# A minibinder against a Streptomyces phosphatase

The binder covers a patch of two helices and neighbouring loops on a low molecular weight phosphatase family protein from Streptomyces. This surface mixes exposed aromatic side chains with charged and polar ones. All structures and binding effects described here are computed, not measured.

Target: MAEDRVEQPDRELTVLFVCTGNMHRSVLAERLLAPKLPAARVRSAGTEADGRVGMDPATRSVLRQLGAEGGEFASRRLTAELVAGSDLVLGMEREHREAAVRLSPGSLRRCFTLKEFLRLDGDADRRGAVAPVPPAADGIADPWGQSYDVLRACAEELDRLTADVAVLLRA

Starting binder, 75 residues: MKKYTYKYTKEAIELAEKIFKLYKEGNKEGPKRILGSKKLDALSDEEIAAIYDIYAALREGYSKGLEILKQIKNA

The predicted pose of the binder on its target:
């Protein structure tokens, strides 16, 4: 086959998804993007995660319904090291993007919300050049505390959005 | 995705009530720790969905009740 070589270290794109709990949204995004972009290292973290908590069973359930793997998982708190070590940081809401920038200010140009990233075609320079949108337009609402159907709808939206991210990153 | 089937077993109901009790006590992390426990691996997807359905309904009703009381007390 064309390339059966060891992956080149300097070319592996690392994508970090950030939400509050590292329980639903960022886990879904991680596990839905990873199979769509197999050459990348896709990770997730939470600004208020406890760490070492296994995958939420509803998250595992909806991933299975979408044909993605739950697998082994342990939640992790967002750290400066995770942000600095990532080529792209995608928050679920603006507050997650802001938390990542506070932890690693030098990463500003690599930090977006997921929806902002797509709206800007992945170009940090467009952030100042296009008209601002309301915070809700750049955010994905937290399904925690909501019904199972709300979580399923969130997963379907993230499935679509991660497909768009994969297309953009492959270009 | 299509509508999902729920299974309201005794275990699912008891777990939903347990996490709701923690929520009422102001323990916001307790429900998350219980739901992230490996012990829930034995529950079916239908039972998990039932836990979330019950918890969401209880949480919404309780929060609305508290909001009403706060408005009355501040009147």
């Amino acid at each position: 086959m064309a390339e059966d070589r060891v992956e080149q270290p300097d070319r592996e794109l690392t994508v970090l998804f950030v939400c509050t709990g590292n329980m639903h949204r960022s886990v879904l995004a991680e596990r839905l993007l990873a199979p769509k972009l197999p050459a990348a290292r896709v990770r997730s973290a939470g600004t208020e995660a406890d760490g070492r908590v296994g995958m939420d069973p509803a998250t595992r359930s909806v991933l299975r319904q979408l044909g993605a793997e739950g697998g082994e998982f342990a939640s992790r708190r967002l750290t400066a090291e995770l942000v600095a070590g990532s080529d792209l940081v995608l928050g679920m809401e603006r507050e997650h993007r802001e938390a990542a920038v506070r932890l690693s200010p030098g990463s500003l140009r690599r930090c977006f919300t997921l929806k902002e990233f797509l709206r800007l075609d992945g170009d940090a320079d467009r952030r100042g050049a296009v008209a601002p949108v309301p915070p809700a337009a750049d955010g994905i609402a937290d399904p925690w505390g909501q019904s199972y159907d709300v979580l399923r709808a969130c997963a379907e939206e993230l499935d679509r959005l991660t497909a768009d991210v994969a297309v953009l990153l492959r270009a | 995705m299509k509508k999902y089937t729920y299974k309201y077993t005794k275990e699912a109901i008891e777990l939903a009530e347990k996490i709701f009790k923690l929520y009422k006590e102001g323990n916001k992390e307790g429900p998350k720790r219980i739901l992230g426990s490996k012990k829930l691996d034995a529950l079916s997807d239908e039972e998990i969905a039932a836990i979330y359905d019950i918890y969401a309904a209880l949480r919404e009703g309780y929060s609305k009740g508290l909001e009403i009381l706060k408005q009355i007390k501040n009147a």

The binder's helix 2 faces target M23, D50 and W144. Its helix 4 runs from target P57–R64 to W144–Y148, and its N-terminal loop lies near target Y148 and R152. Every mutation is in the binder, and each variant is made from, and compared with, the best design so far.

## Helix 4 and its flanking contacts

Together, Y4→L, R33→K, A49→E and R59→P are expected to hurt badly. Binder Y4 and A49 originally rest against target Y148, R33 pairs with target D50, and R59 meets target G145. The variant has no reliable predicted placement. Proline could disrupt helix 4 and glutamate could crowd the target's ring, but their effects cannot be separated.

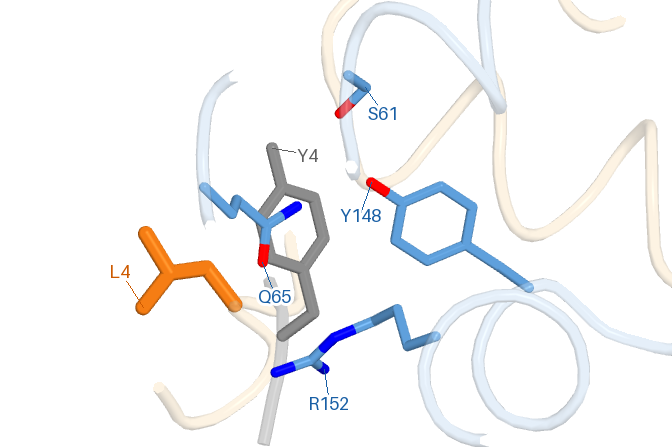
Y4→L, overlaid on the earlier pose near target Q65, Y148 and R152, with the old side chain gray, the new one orange and target residues blue. The close-ups each come from a single predicted structure, whose polar contacts are dashed; a bond that most other predictions lack is treated as absent in the text.

D53→Y alone is also expected to hurt a great deal. This helix 4 aspartate only grazes target S147, yet with tyrosine the binder finds no dependable position. There may be too little room for a ring.

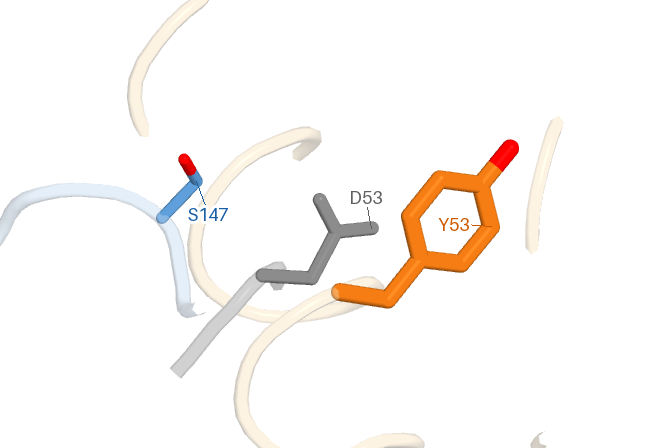
D53→Y beside target S147.

The combination K2→E, L35→P and A49→D is expected to hurt severely. Binder K2 had a backbone hydrogen bond to target R152, L35 lay against target W144, and A49 against target Y148. The predicted arrangement becomes uncertain. Proline in helix 2 and another acid at position 49 are both plausible causes.

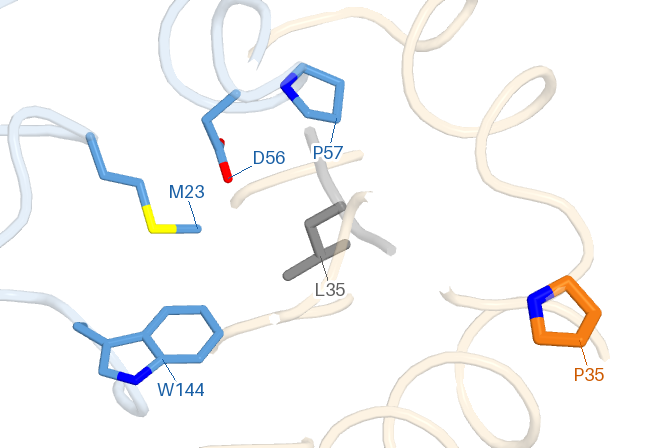
L35→P, overlaid on the earlier pose near target M23, P57 and W144.

A56→G is expected to hurt greatly. The helix 4 alanine fits against target Q146 and S147, and without it no trustworthy complex emerges. Glycine removes a methyl group and makes a helix more flexible, either of which might matter in this background.

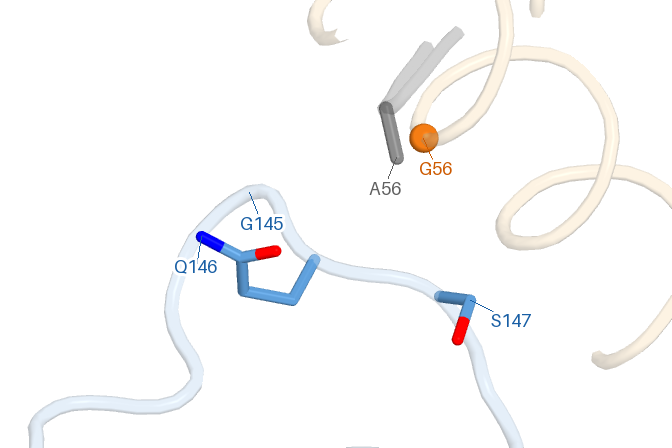
A56→G beside target G145, Q146 and S147.

## Helices 2 and 3

With K3→D, K32→F, L35→V and R59→Y, the expected effect is to hurt considerably. Binder K3 skimmed target R152, K32 and L35 shared target W144, and R59 touched target G145. The new contacts cannot be read reliably. Valine is shorter than leucine and less suited to helices, but it is only one suspect.

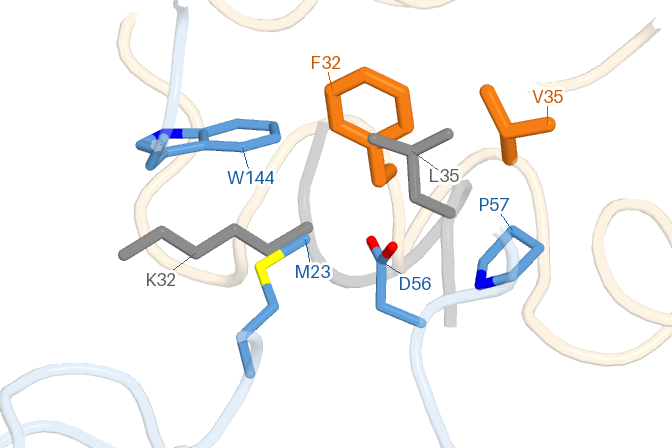
K32→F and L35→V, overlaid on the earlier pose near target M23, P57 and W144.

D41→E is expected to make little difference. Neither acid makes a lasting target contact from this spot in helix 3, and the mutation is not kept.

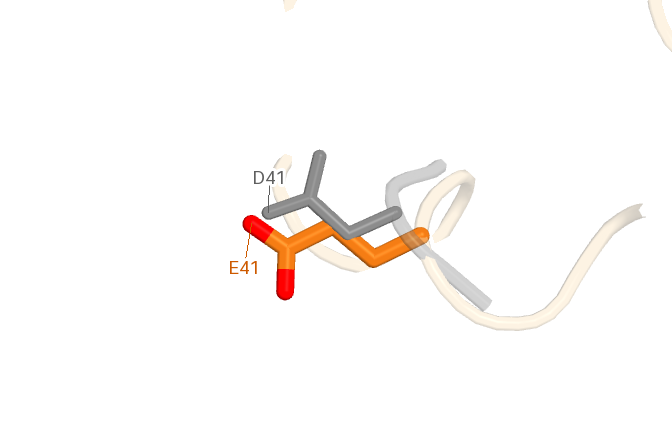
D41→E, with no target residue close enough to draw.

R33→K is likewise expected to neither help nor hurt. Lysine preserves the salt bridge from helix 2 to target D50, so either positive side chain seems to serve. Arginine stays for now.

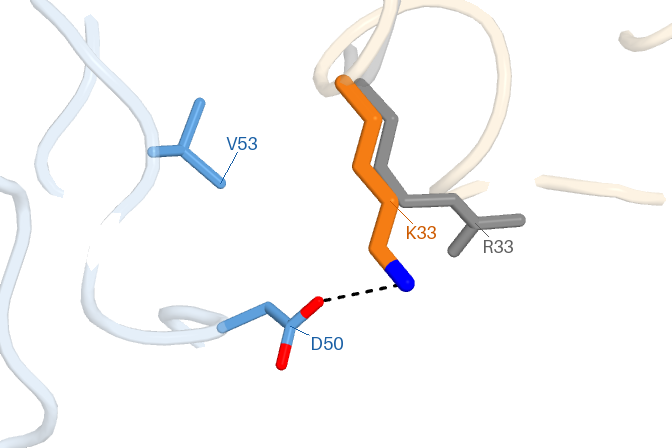
R33→K near target D50 and V53.

## The N-terminal loop and the region around target D50

Y6→K is expected to help, and becomes the best design so far. The loop tyrosine lay against target Y148 and hydrogen-bonded to target D149, whereas lysine holds no consistent contact. Binder D45 and A56 also lose some packing. These contacts do not explain the gain.

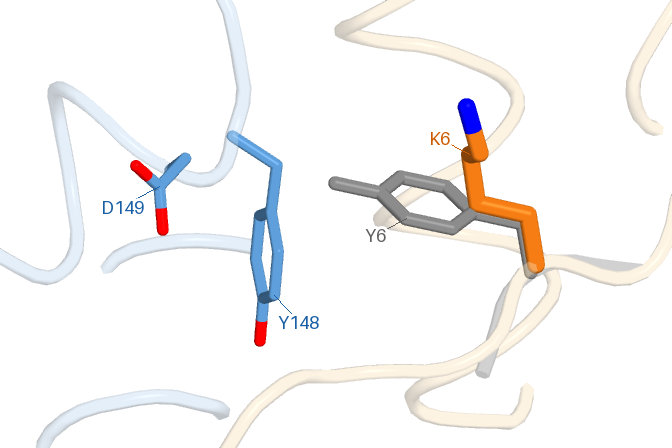
Y6→K near target Y148 and D149.

Combining L22→K, R33→A and K70→E is expected to hurt substantially. Positions 22 and 70, in helices 1 and 5, stay clear of the target, but alanine removes the salt bridge to target D50. Binder P31 and L35 also leave target W144. New contacts, including a salt bridge from binder K6 to target D149, apparently fail to compensate. The missing charge at 33 is a likely contributor, though it is not isolated.

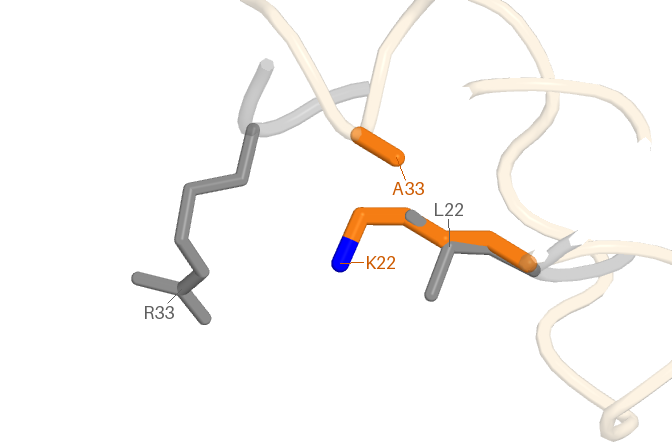
R33→A and L22→K, with the old binder overlaid on the new pose and no target residue close enough to draw.

K3→R, K28→I, K32→R and D45→N are jointly expected to hurt badly. Binder K3 and K28 had little or no target contact, while K32 lay against target M23 and W144. D45, in helix 4, bonded to target S61 and R64. No credible binding arrangement remains, perhaps partly because neutral asparagine cannot form the salt bridge to that arginine.

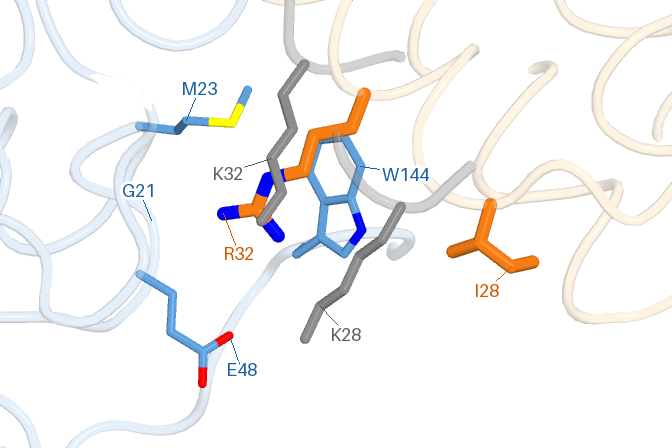
K32→R and K28→I near target M23, E48 and W144.

The set I19→L, E29→N, R33→K and D41→E is expected to help, and all four are carried forward. Binder E29, in the loop before helix 2, placed a negative charge near target D50. Asparagine replaces that repulsion with a hydrogen bond, while K33 keeps the salt bridge. Binder E41 just reaches target R60, and position 19 in helix 1 makes no steady contact. Since R33→K and D41→E were each neutral earlier, relief of the repulsion is the likeliest explanation.

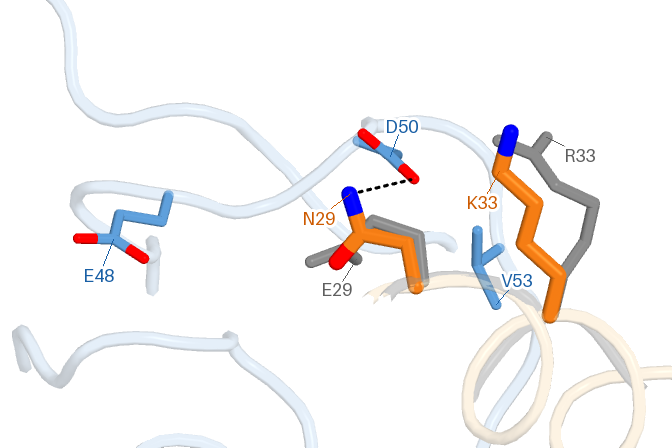
R33→K and E29→N near target E48, D50 and V53.

## The target's V53–P57 segment

F20→L, K32→Y and A56→G together are expected to help, giving a new best design so far. The binder shifts, and position 32 trades target W144 for a broad contact with target M23, V53, G54, D56 and P57. Its tyrosine also hydrogen-bonds to the backbone of target G54. Binder L40 and E41 settle against target P57, K3 pairs with target D149, and M1 loses several contacts. Position 20, in helix 1, stays off the interface.

Binder G56 only brushes target G145–S147. This mutation was harmful alone, so its effect seems to depend on context, possibly on the shifted pose.

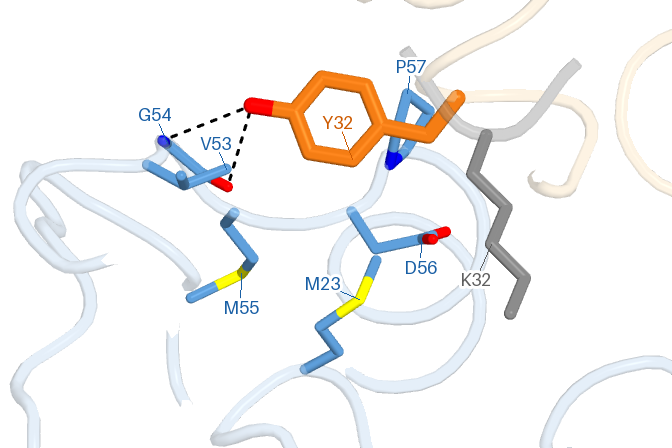
K32→Y near target M23 and V53–P57, with the old binder overlaid on the new pose.

Introducing Y32→Q, K33→E and D45→G is expected to hurt severely. The variant removes the ring, puts an acid where lysine paired with target D50, and deletes the side chain that held target S61 and R64. Any of these could explain why the binder can no longer be placed with confidence.

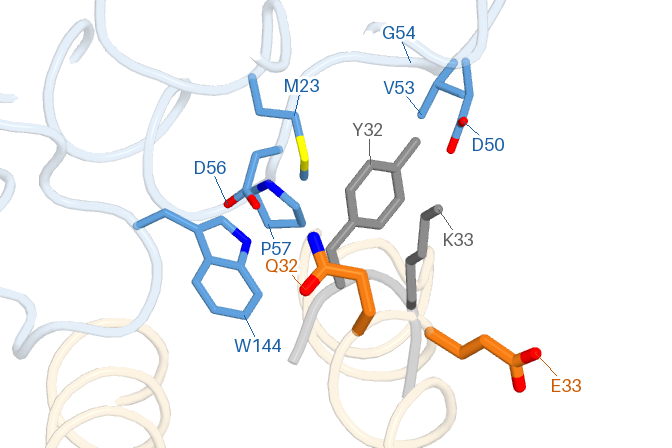
Y32→Q and K33→E, overlaid on the earlier pose near target M23, D50, G54 and P57.

L22→K, N29→M and L66→E are expected to help, and are kept. Binder N29 by now only grazes target W144, as does its replacement, while Y32 gains a contact with target M55. Positions 22 and 66, in helices 1 and 5, do not engage the target. Charged residues there might suit the binder's own surface, but the contacts explain little of the gain.

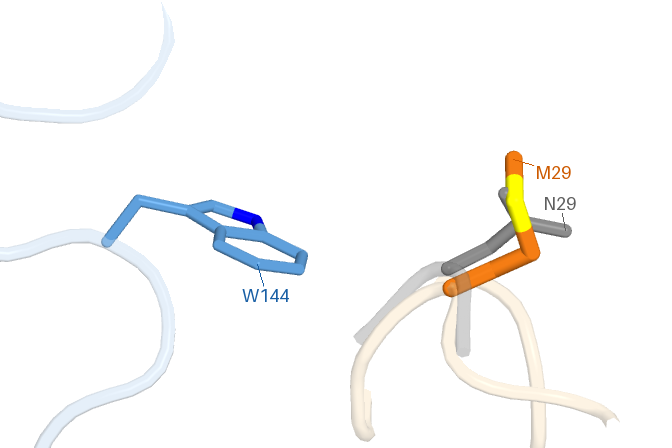
N29→M beside target W144.

The mutations Y32→S, L40→H, D45→Y and Y55→F are expected to hurt greatly. Serine is too small to cover the target surface under binder Y32, and tyrosine at 45 cannot form a salt bridge with target R64. Binder L40 and Y55 had touched target P57 and G145, respectively. The predicted complex is too uncertain to apportion blame.

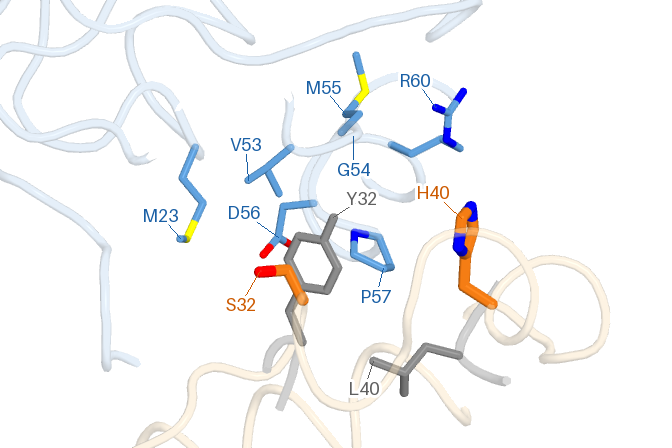
Y32→S and L40→H near target M23, V53–P57 and R60.

Taken together, G30→A, Y32→R, L40→M and D53→N are expected to hurt markedly. Binder R32 forms a salt bridge with target D56 but gives up target V53, G54 and M55. Binder M40 still meets target P57, and N53 keeps the aspartate's hydrogen bond to the target Y148 backbone while adding bonds to target D149. Position 30 loses a faint contact with target W144, and binder R59 loses its hydrogen bond to that residue's backbone. The added polar contacts apparently do not offset these losses.

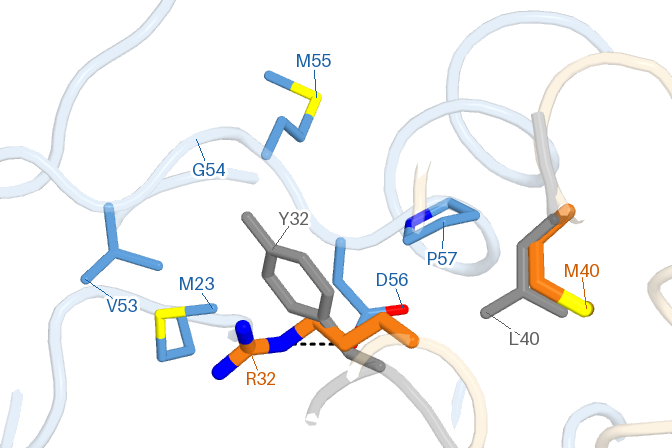
Y32→R and L40→M near target M23 and V53–P57.

## The whole interface

The best design overall is the variant that added L22→K, N29→M and L66→E. It is predicted to bind far better than the starting binder, with a confidently modelled interface.

Final binder: MKKYTKKYTKEAIELAEKLLKKYKEGNKMGPYKILGSKKLEALSDEEIAAIYDIYGALREGYSKGEEILKQIKNA

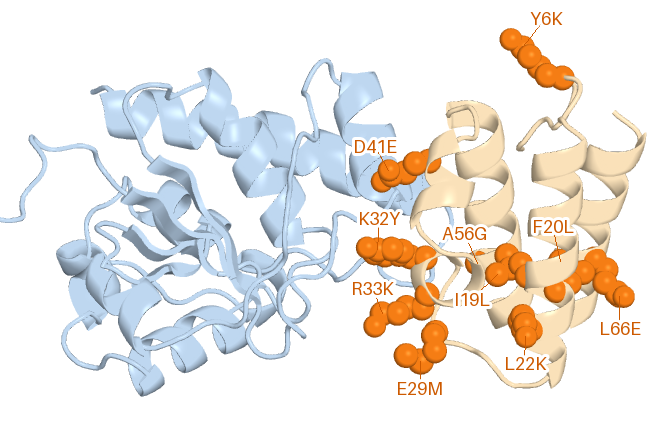
The final complex, with the target pale blue, the binder pale orange and side chains that differ from the start as orange spheres.

The predictions favor a tyrosine at binder position 32, covering target M23 and V53–P57 and bonding to the G54 backbone. They also favor complementary charges: lysine or arginine at 33 for target D50, aspartate at 45 for target S61 and R64, and, less decisively, glutamate at 41 for target R60.

Nonpolar binder residues fill the space between, with L40 against target P57, I48 against target A58, and a small A49 against target Y148. Binder Y52 hydrogen-bonds to target D56, and a compact polar residue at 53 bonds to the target Y148 backbone. Binder Y55 and R59 hold the target's W144–G145 loop. Many of these preferences are inferred from contacts or combined mutations.

The predictions argue against a bulky ring at 53 and against glycine at 56 in the starting background. More tentatively, they disfavor acids at 49 or facing target D50, prolines in the contacting helices, and loss of the ring at 32 or the charges at 33 and 45.